Designing a nanobody against the alkaline shock family protein YloU

A tryptophan, carried on a loop beside a helix and a histidine-bearing strand, is the most distinctive residue of this site on YloU, an alkaline shock family protein from Actinomycetes. The target sequence, which may be a single domain, was: MSTIDQRHAPVNTEPMRQAFAHEAVVAMEADGDIRALGAAITVALCGHWEHDPPCPLAPHHTAAERFGAKIRLRVLFATDPAAEADVRGRIEGALARTGLNGPDGVTTRWQVHSARPSPVREDEAEHAERLVQA

The starting binder was a 122-residue nanobody: QVQLQESGGGLVQAGGSLRLSCAASGTNFEILGGGWYRQAPGKERELVAGIFLFVPTKYADSVKGRFTISRDNAKNTVYLQMNSLKPEDTAVYYCAVILTYRRGGYYDDSYWGQGTQVTVSS

Predicted structure:
């Protein structure tokens, strides 16, 4: 039951979403499918199929680049600042998994070498804004 | 940017089959996964089947063994094969897809189709 006092609650003027970045380095076998890392992160952030799009918690973009046996990951995400720690925990939890089974029955395996927050870079500003407005 | 075209719905007698298609058009992406949802009059939308690269395919209990979801990467299309249809399968069916952009890494973008009617007569 709504109270009369709540009719006068101030409009929240804080941004609902702000942009953040997280980066990681992952060891992966040469035959591993680098798409597995992005998929694991997306599953961890967006959950099951039962949510209406877009990703309710954090619209995001995962960039993955292979350098030999290592993959450099960069996750650009937009979320409520109050949820930033939750989102980062979910990203690190997804990366702490040892692997995922692919559609051909082949398991892609990896091990996290490092993961940490990173500032949004100046050359990412336009992309970050699209995620905020998603 | 990305547009979804759903097709394959229609009227069918109980026991019949239909194949729904959800084709994504646009540039520089790959489908990672997709789902089919349905909504019958007066009911909430429910997941029917979901397919996502690197996770087990999921089906609603009411359709297990009768429906099969699949993906054709070359055509950027997700399919729902519906066999042994029952009147209770009557609903508007919606597809949603999850995409990745090949050049920029991986995105969580979800796009919805406009829906296609499936009507199963007894």
């Amino acid at each position: 039951m709504s109270t009369i006092d709540q009719r006068h609650a101030p409009v929240n003027t804080e941004p609902m979403r702000q942009a953040f970045a997280h980066e990681a380095v992952v060891a992966m076998e040469a035959d591993g499918d680098i798409r597995a890392l992005g998929a694991a992160i997306t599953v961890a952030l967006c959950g099951h199929w039962e949510h209406d799009p877009p990703c309710p918690l954090a619209p995001h973009h995962t960039a993955a680049e292979r350098f030999g046996a290592k993959i450099r990951l960069r996750v650009l995400f937009a979320t409520d600042p109050a949820a930033e720690a939750d989102v980062r925990g979910r990203i690190e939890g997804a990366l702490a998994r040892t692997g995922l089974n692919g559609p051909d029955g082949v398991t892609t395996r990896w091990q996290v070498h490092s993961a940490r927050p990173s500032p949004v870079r100046e050359d990412e500003a336009e992309h970050a804004e699209r995620l905020v407005q998603a | 940017q990305v547009q979804l075209q759903e097709s394959g719905g229609g009227l069918v007698q109980a026991g019949g089959s239909l194949r729904l298609s959800c084709a994504a058009s646009g540039t520089n992406f790959e489908i990672l996964g997709g789902g089919w949802y349905r909504q019958a009059p007066g009911k909430e939308r429910e997941l029917v089947a979901g397919i996502f690269l690197f996770v087990p395919t999921k089906y609603a209990d009411s359709v297990k063994g009768r429906f099969t979801i699949s993906r054709d990467n070359a055509k950027n299309t997700v399919y729902l094969q519906m066999n042994s249809l029952k009147p209770e399968d009557t609903a508007v069916y919606y597809c949603a897809v999850i995409l990745t952009y090949r050049r920029g890494g991986y995105y969580d973008d979800s796009y919805w189709g406009q829906g296609t009617q499936v009507t199963v007569s007894s």

All structures and outcomes described here were computed, by predicting each complex and assessing its interface, and none was measured. Residues are numbered sequentially along each chain, not by an antibody scheme.

Trial 1. D108S replaced an aspartate in the binder's CDR3. Its earlier contacts were unknown, because the starting nanobody could not be placed reliably on the target. Computed binding went up, and this became the working design. Ser108 lay against target His60 and hydrogen-bonded to its backbone. A small, neutral hydroxyl probably suited the strand edge better than a charged carboxylate.

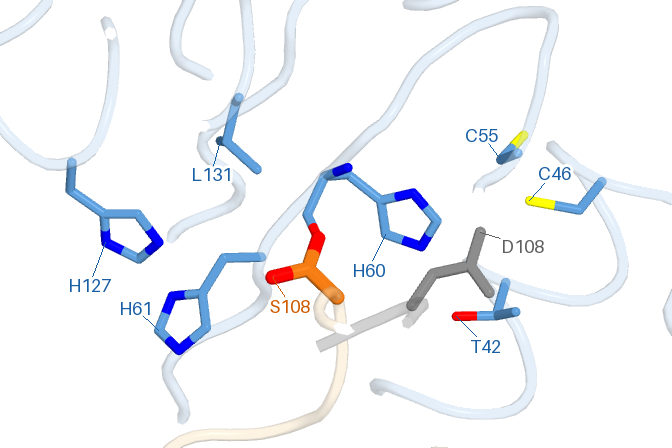
D108S near target His60 and His61, with the old side chain in gray, the new one in orange and target residues in blue. Each close-up shows one of several predicted models, with close polar atoms joined by dashes; some don't hold up in repeat predictions, and the text doesn't count them.

Trial 2. L32F enlarged a CDR1 leucine that rested against target Arg35. Predicted affinity decreased sharply, and the leucine stayed. The variant had no dependable placement, leaving no contacts to explain the loss. The ring may have been hard to accommodate with the surrounding loops as they then stood.

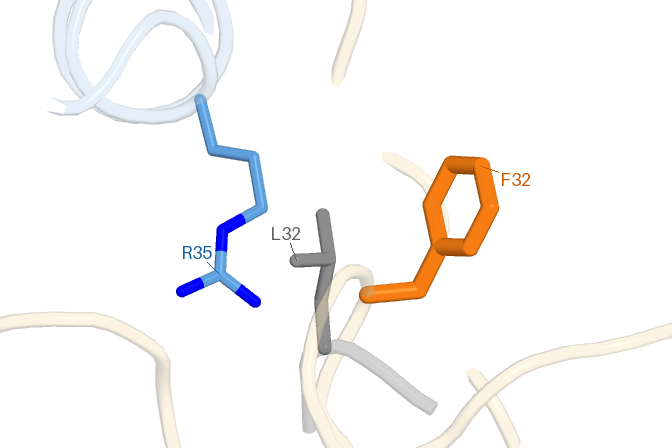
L32F beside target Arg35, with the variant overlaid on the earlier pose.

Trial 3. S110Y put an aromatic ring in place of a CDR3 serine that touched target Pro53. Computed binding was essentially unchanged, so the replacement was not adopted. Tyr110 reached both Trp49 and Pro53 of the target, but binder Tyr37 lost those same partners and binder Val55 left target His48. The gains and losses appeared to cancel.

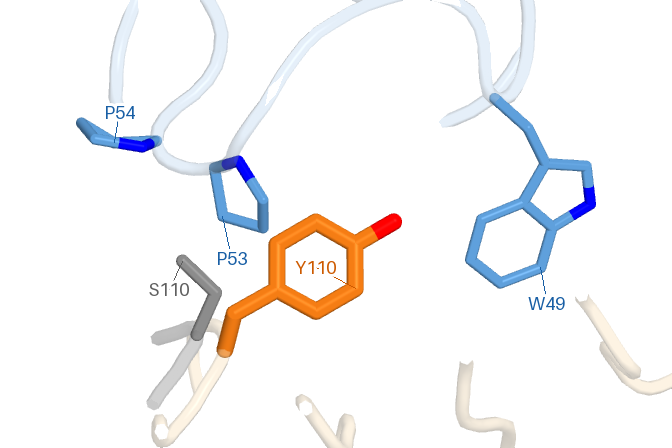
S110Y with target Trp49, Pro53 and Pro54.

Trial 4. G34D added an acidic side chain to a CDR1 glycine that only grazed target Trp49. Computed binding went down, and the glycine was retained. The complex could no longer be modelled with confidence. There may have been little room here, or no partner for a charge next to the indole.

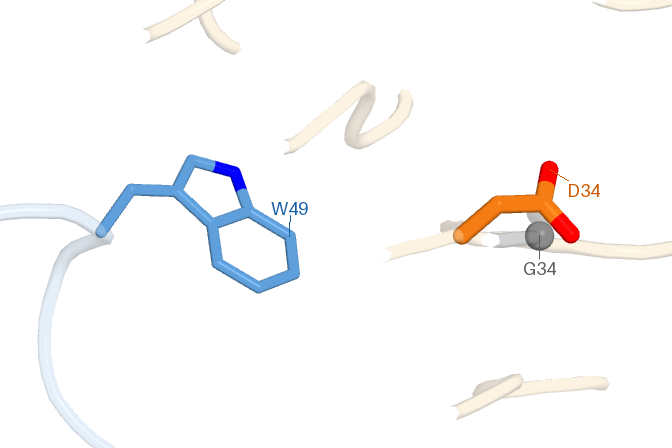
G34D near target Trp49.

Trial 5. G104I and Y106Q changed CDR3 together. Gly104 had shared a backbone hydrogen bond with target Ala64. Tyr106 had packed against target Ile34, Arg35, Thr62 and Ala64, hydrogen-bonding to the backbone of Ile34 and Arg35 and, through its own backbone, to His61 and Thr62. Predicted affinity decreased, and both replacements were dropped. No reliable pose emerged. Either stiffening the glycine position or removing the ring could have been responsible.

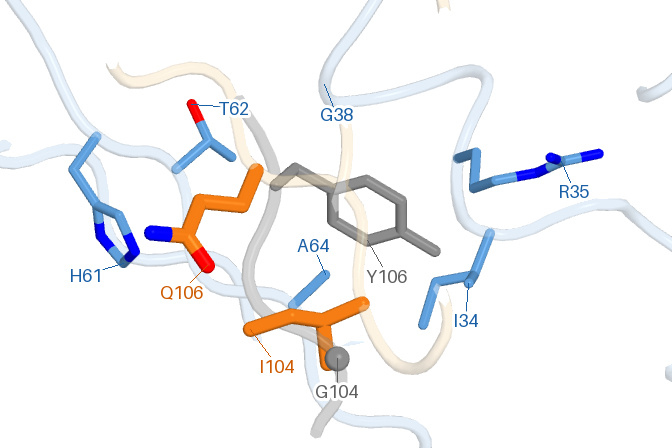
G104I and Y106Q with target Ile34, Arg35, Thr62 and Ala64.

Trial 6. V55F enlarged a CDR2 valine that lay against target His48. Predicted affinity increased, and the working design took on the phenylalanine. The nanobody shifted, setting Phe55 against target Ala39, Val43 and Leu100. Binder Leu32 gained target Ala39, Lys58 gained Trp49, and Ile98 moved from Trp49 to Thr42, while binder Tyr37 left Trp49 and Pro53. The ring likely covered a nonpolar patch beyond valine's reach, though the wider rearrangement may also have contributed.

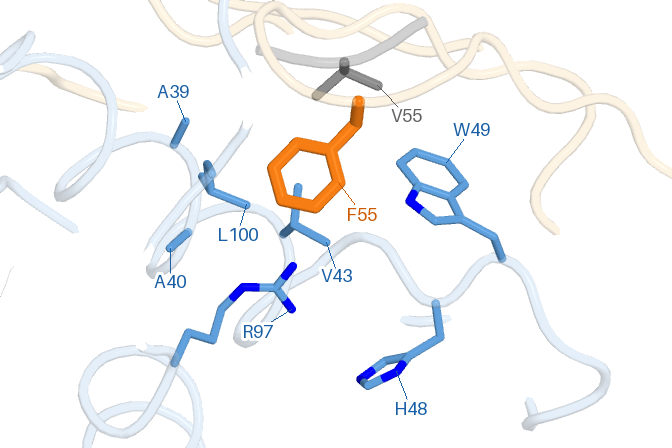
V55F with target Ala39, Val43, His48 and Leu100.

Trial 7. D109E lengthened a CDR3 aspartate that hydrogen-bonded to target His61 and His127 and packed against His61. Computed binding went up, and the replacement was carried forward. Glu109 kept those interactions and also lay against target His127 and Leu131. The extra methylene apparently added packing while leaving the carboxylate within reach of the histidines.

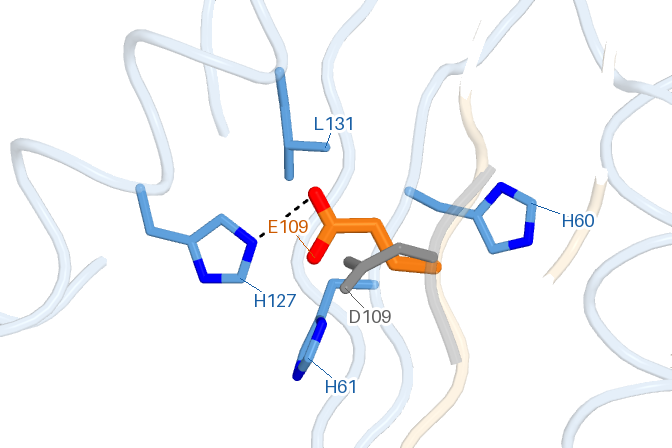
D109E with target His61, His127 and Leu131.

Trial 8. S108A removed the hydroxyl from binder Ser108, whose backbone by now paired with that of target Thr62. The result was a decrease in predicted affinity, so serine remained. Ala108 sat against target Pro59 and His60 in a shifted pose. Binder Leu32 traded target Ala39 for Arg35 and Tyr37 gained Trp49 and Asp52, but Ile98 lost Thr42 and Tyr106 lost Ile34. Alanine can form the same backbone bonds, so the hydroxyl may have helped indirectly by holding the loop in register.

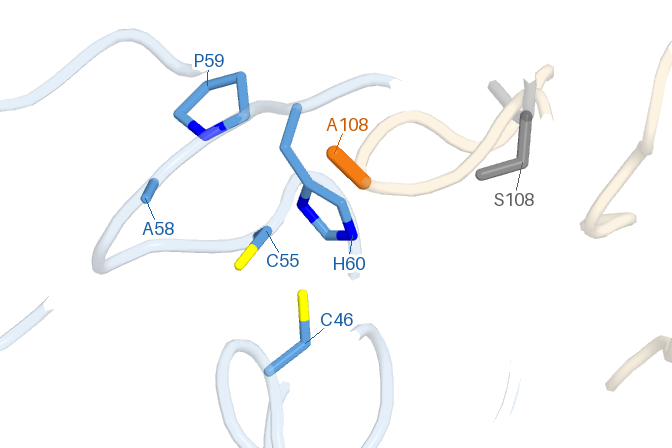
S108A near target Pro59 and His60, with the old binder overlaid on the new pose.

Trial 9. L53P introduced proline at a CDR2 leucine that touched target Pro103. Computed binding went down steeply, and the variant was set aside. The new proline still touched target Pro103, so that contact did not explain the result. The pose moved, perhaps because proline's constrained backbone reshaped the loop carrying binder Phe54 and Phe55.

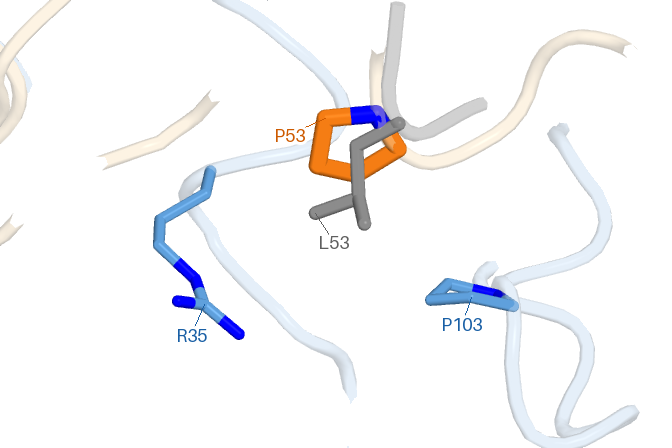
L53P with target Arg35 and Pro103.

Trial 10. F52L exchanged a CDR2 ring, which packed against target Thr42 and Val43, for a smaller branched side chain. Predicted affinity increased, giving a new working design. Leu52 kept both partners and added target Ala39 and Trp49. Binder Phe55 also reached target Glu50, and the backbone of binder Pro56 hydrogen-bonded to Trp49. Less bulk probably let CDR2 settle between the helix and the tryptophan.

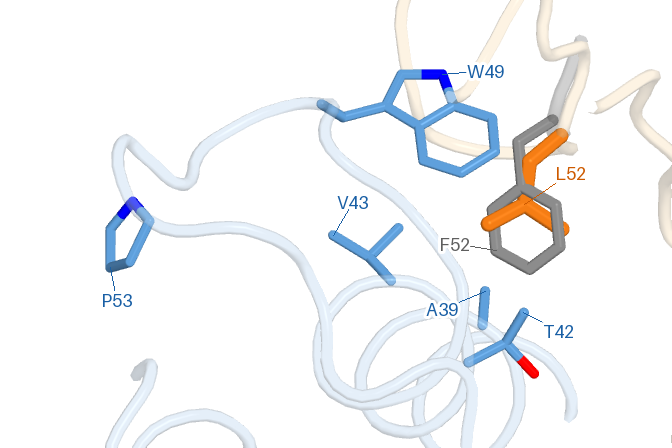
F52L with target Ala39, Thr42, Val43 and Trp49.

Trial 11. G105Y placed a large side chain on a CDR3 glycine that had little contact with nearby target Ala64 and Glu65. Computed binding went down, and glycine was kept. Tyr105 engaged those residues no more closely, and the nanobody moved. New contacts, including a salt bridge from binder Arg45 to target Asp52, came at a cost: binder Tyr37 and Arg45 left target Leu57, and Tyr37 lost its hydrogen bond to the Cys46 backbone. The loop may have depended on glycine's flexibility.

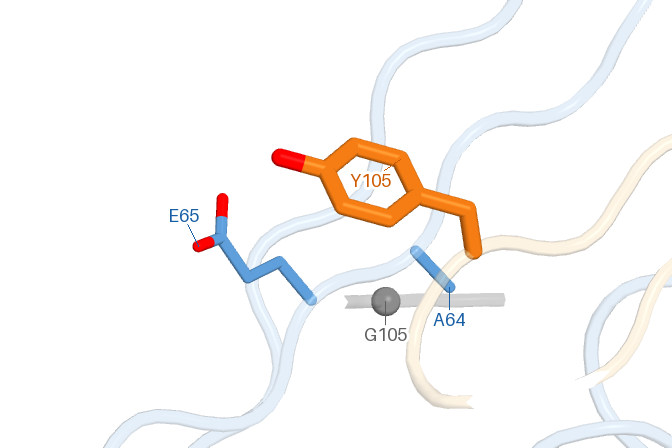
G105Y beside target Ala64 and Glu65.

Trial 12. P56V replaced the CDR2 proline whose backbone hydrogen-bonded to target Trp49. A large decrease in predicted affinity followed, and the working design stood. Val56 merely brushed Trp49. Binder Tyr37 lost its bond to target Cys46, Arg45 left Leu57, and Leu52 left Thr42. Proline had probably fixed a turn that aimed its carbonyl at the tryptophan.

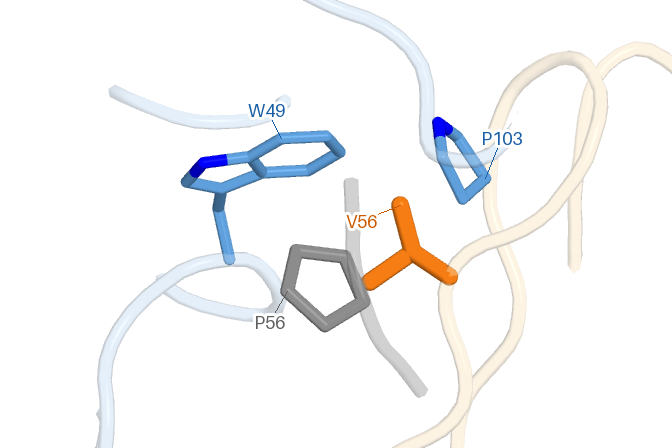
P56V with target Trp49 and Pro103.

Trial 13. L32F and Y106W enlarged residues in CDR1 and CDR3. Leu32 now touched target Ala39, while Tyr106 packed against target Ile34, Arg35 and Ala64 and paired with the Ala64 backbone. Computed binding went up, and both replacements were kept. Phe32 spanned target Arg35 and Ala39. Trp106 covered Ile34, Arg35 and Gly38 and preserved the backbone bond. Both rings plausibly suited this helix face, but neither could be credited separately. L32F alone had sharply lowered predicted affinity in trial 2, so its effect seemed to depend on the intervening changes, on Trp106, or on both.

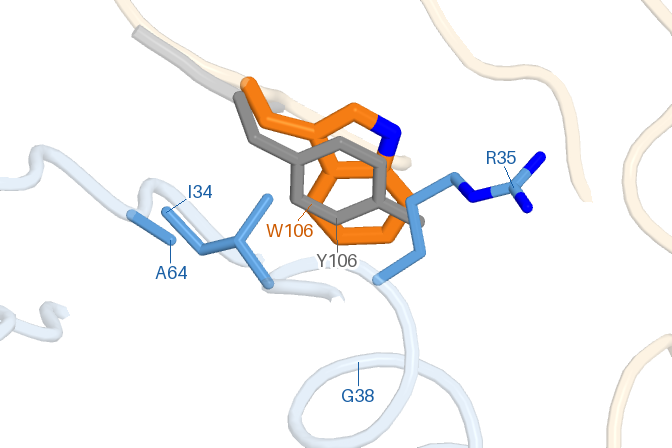
Y106W with target Ile34, Arg35, Gly38 and Ala64.

Trial 14. Y101W enlarged a CDR3 tyrosine that made only marginal contact with target His61. Predicted affinity decreased greatly, and tyrosine stayed. The variant could not be positioned confidently, and so faint an original contact did not explain why. Tyr101 may have supported the fold of its own loop.

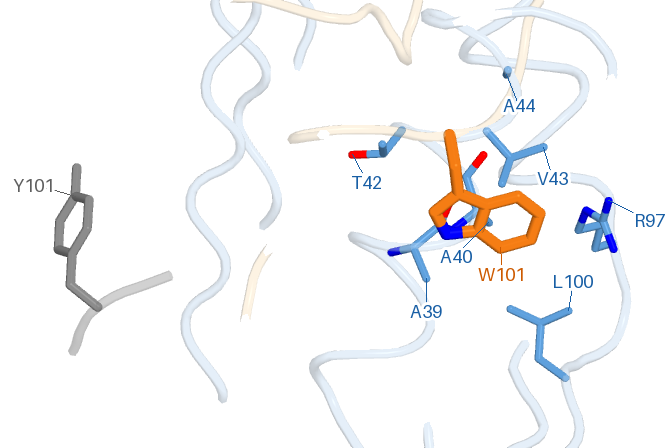
Y101W overlaid on the earlier pose, with target Ala39, Thr42, Val43 and Leu100.

Trial 15. I98V shortened a CDR3 isoleucine that rested on target Thr42. Computed binding held about level, and the replacement was not carried forward. Val98 nearly lost touch with Thr42, while the backbone of binder Ser108 gained a hydrogen bond to target His61, possibly compensating.

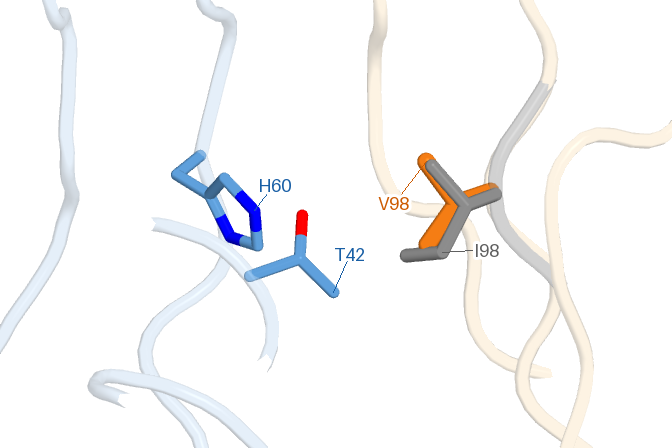
I98V with target Thr42 and His60.

The best design overall came from trial 13 and carried L32F, F52L, V55F, Y106W, D108S and D109E. Its interface was modelled with confidence, and its predicted affinity was far above that of the start. Its sequence was: QVQLQESGGGLVQAGGSLRLSCAASGTNFEIFGGGWYRQAPGKERELVAGILLFFPTKYADSVKGRFTISRDNAKNTVYLQMNSLKPEDTAVYYCAVILTYRRGGWYSESYWGQGTQVTVSS

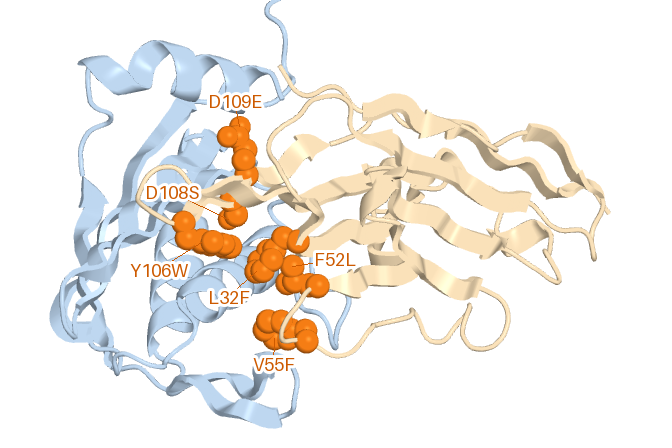
The final complex, with the target in pale blue, the binder in pale orange and side chains that differ from the start as orange spheres.

The predictions favored nonpolar coverage of the target helix from Ile34 to Val43 and of neighboring Trp49, Leu100 and Pro103. In the binder, this meant leucine at 52, phenylalanine at 55 alongside the untested Phe54, and Phe32 together with Trp106. Along the target strand from His60 to Glu65, they favored backbone pairing through binder residues 106, 108 and 110, with serine at 108 and glutamate at 109 reaching target His61 and His127. Extra bulk at binder position 110 or less at 98 made little difference.

The predictions also favored keeping binder Pro56 against target Trp49, and framework Tyr37 and Arg45 against target Leu57. They argued against proline at binder position 53, aspartate at 34, tyrosine at 105, tryptophan at 101, and G104I combined with Y106Q. Residues that scarcely touched this target were not free spaces to fill.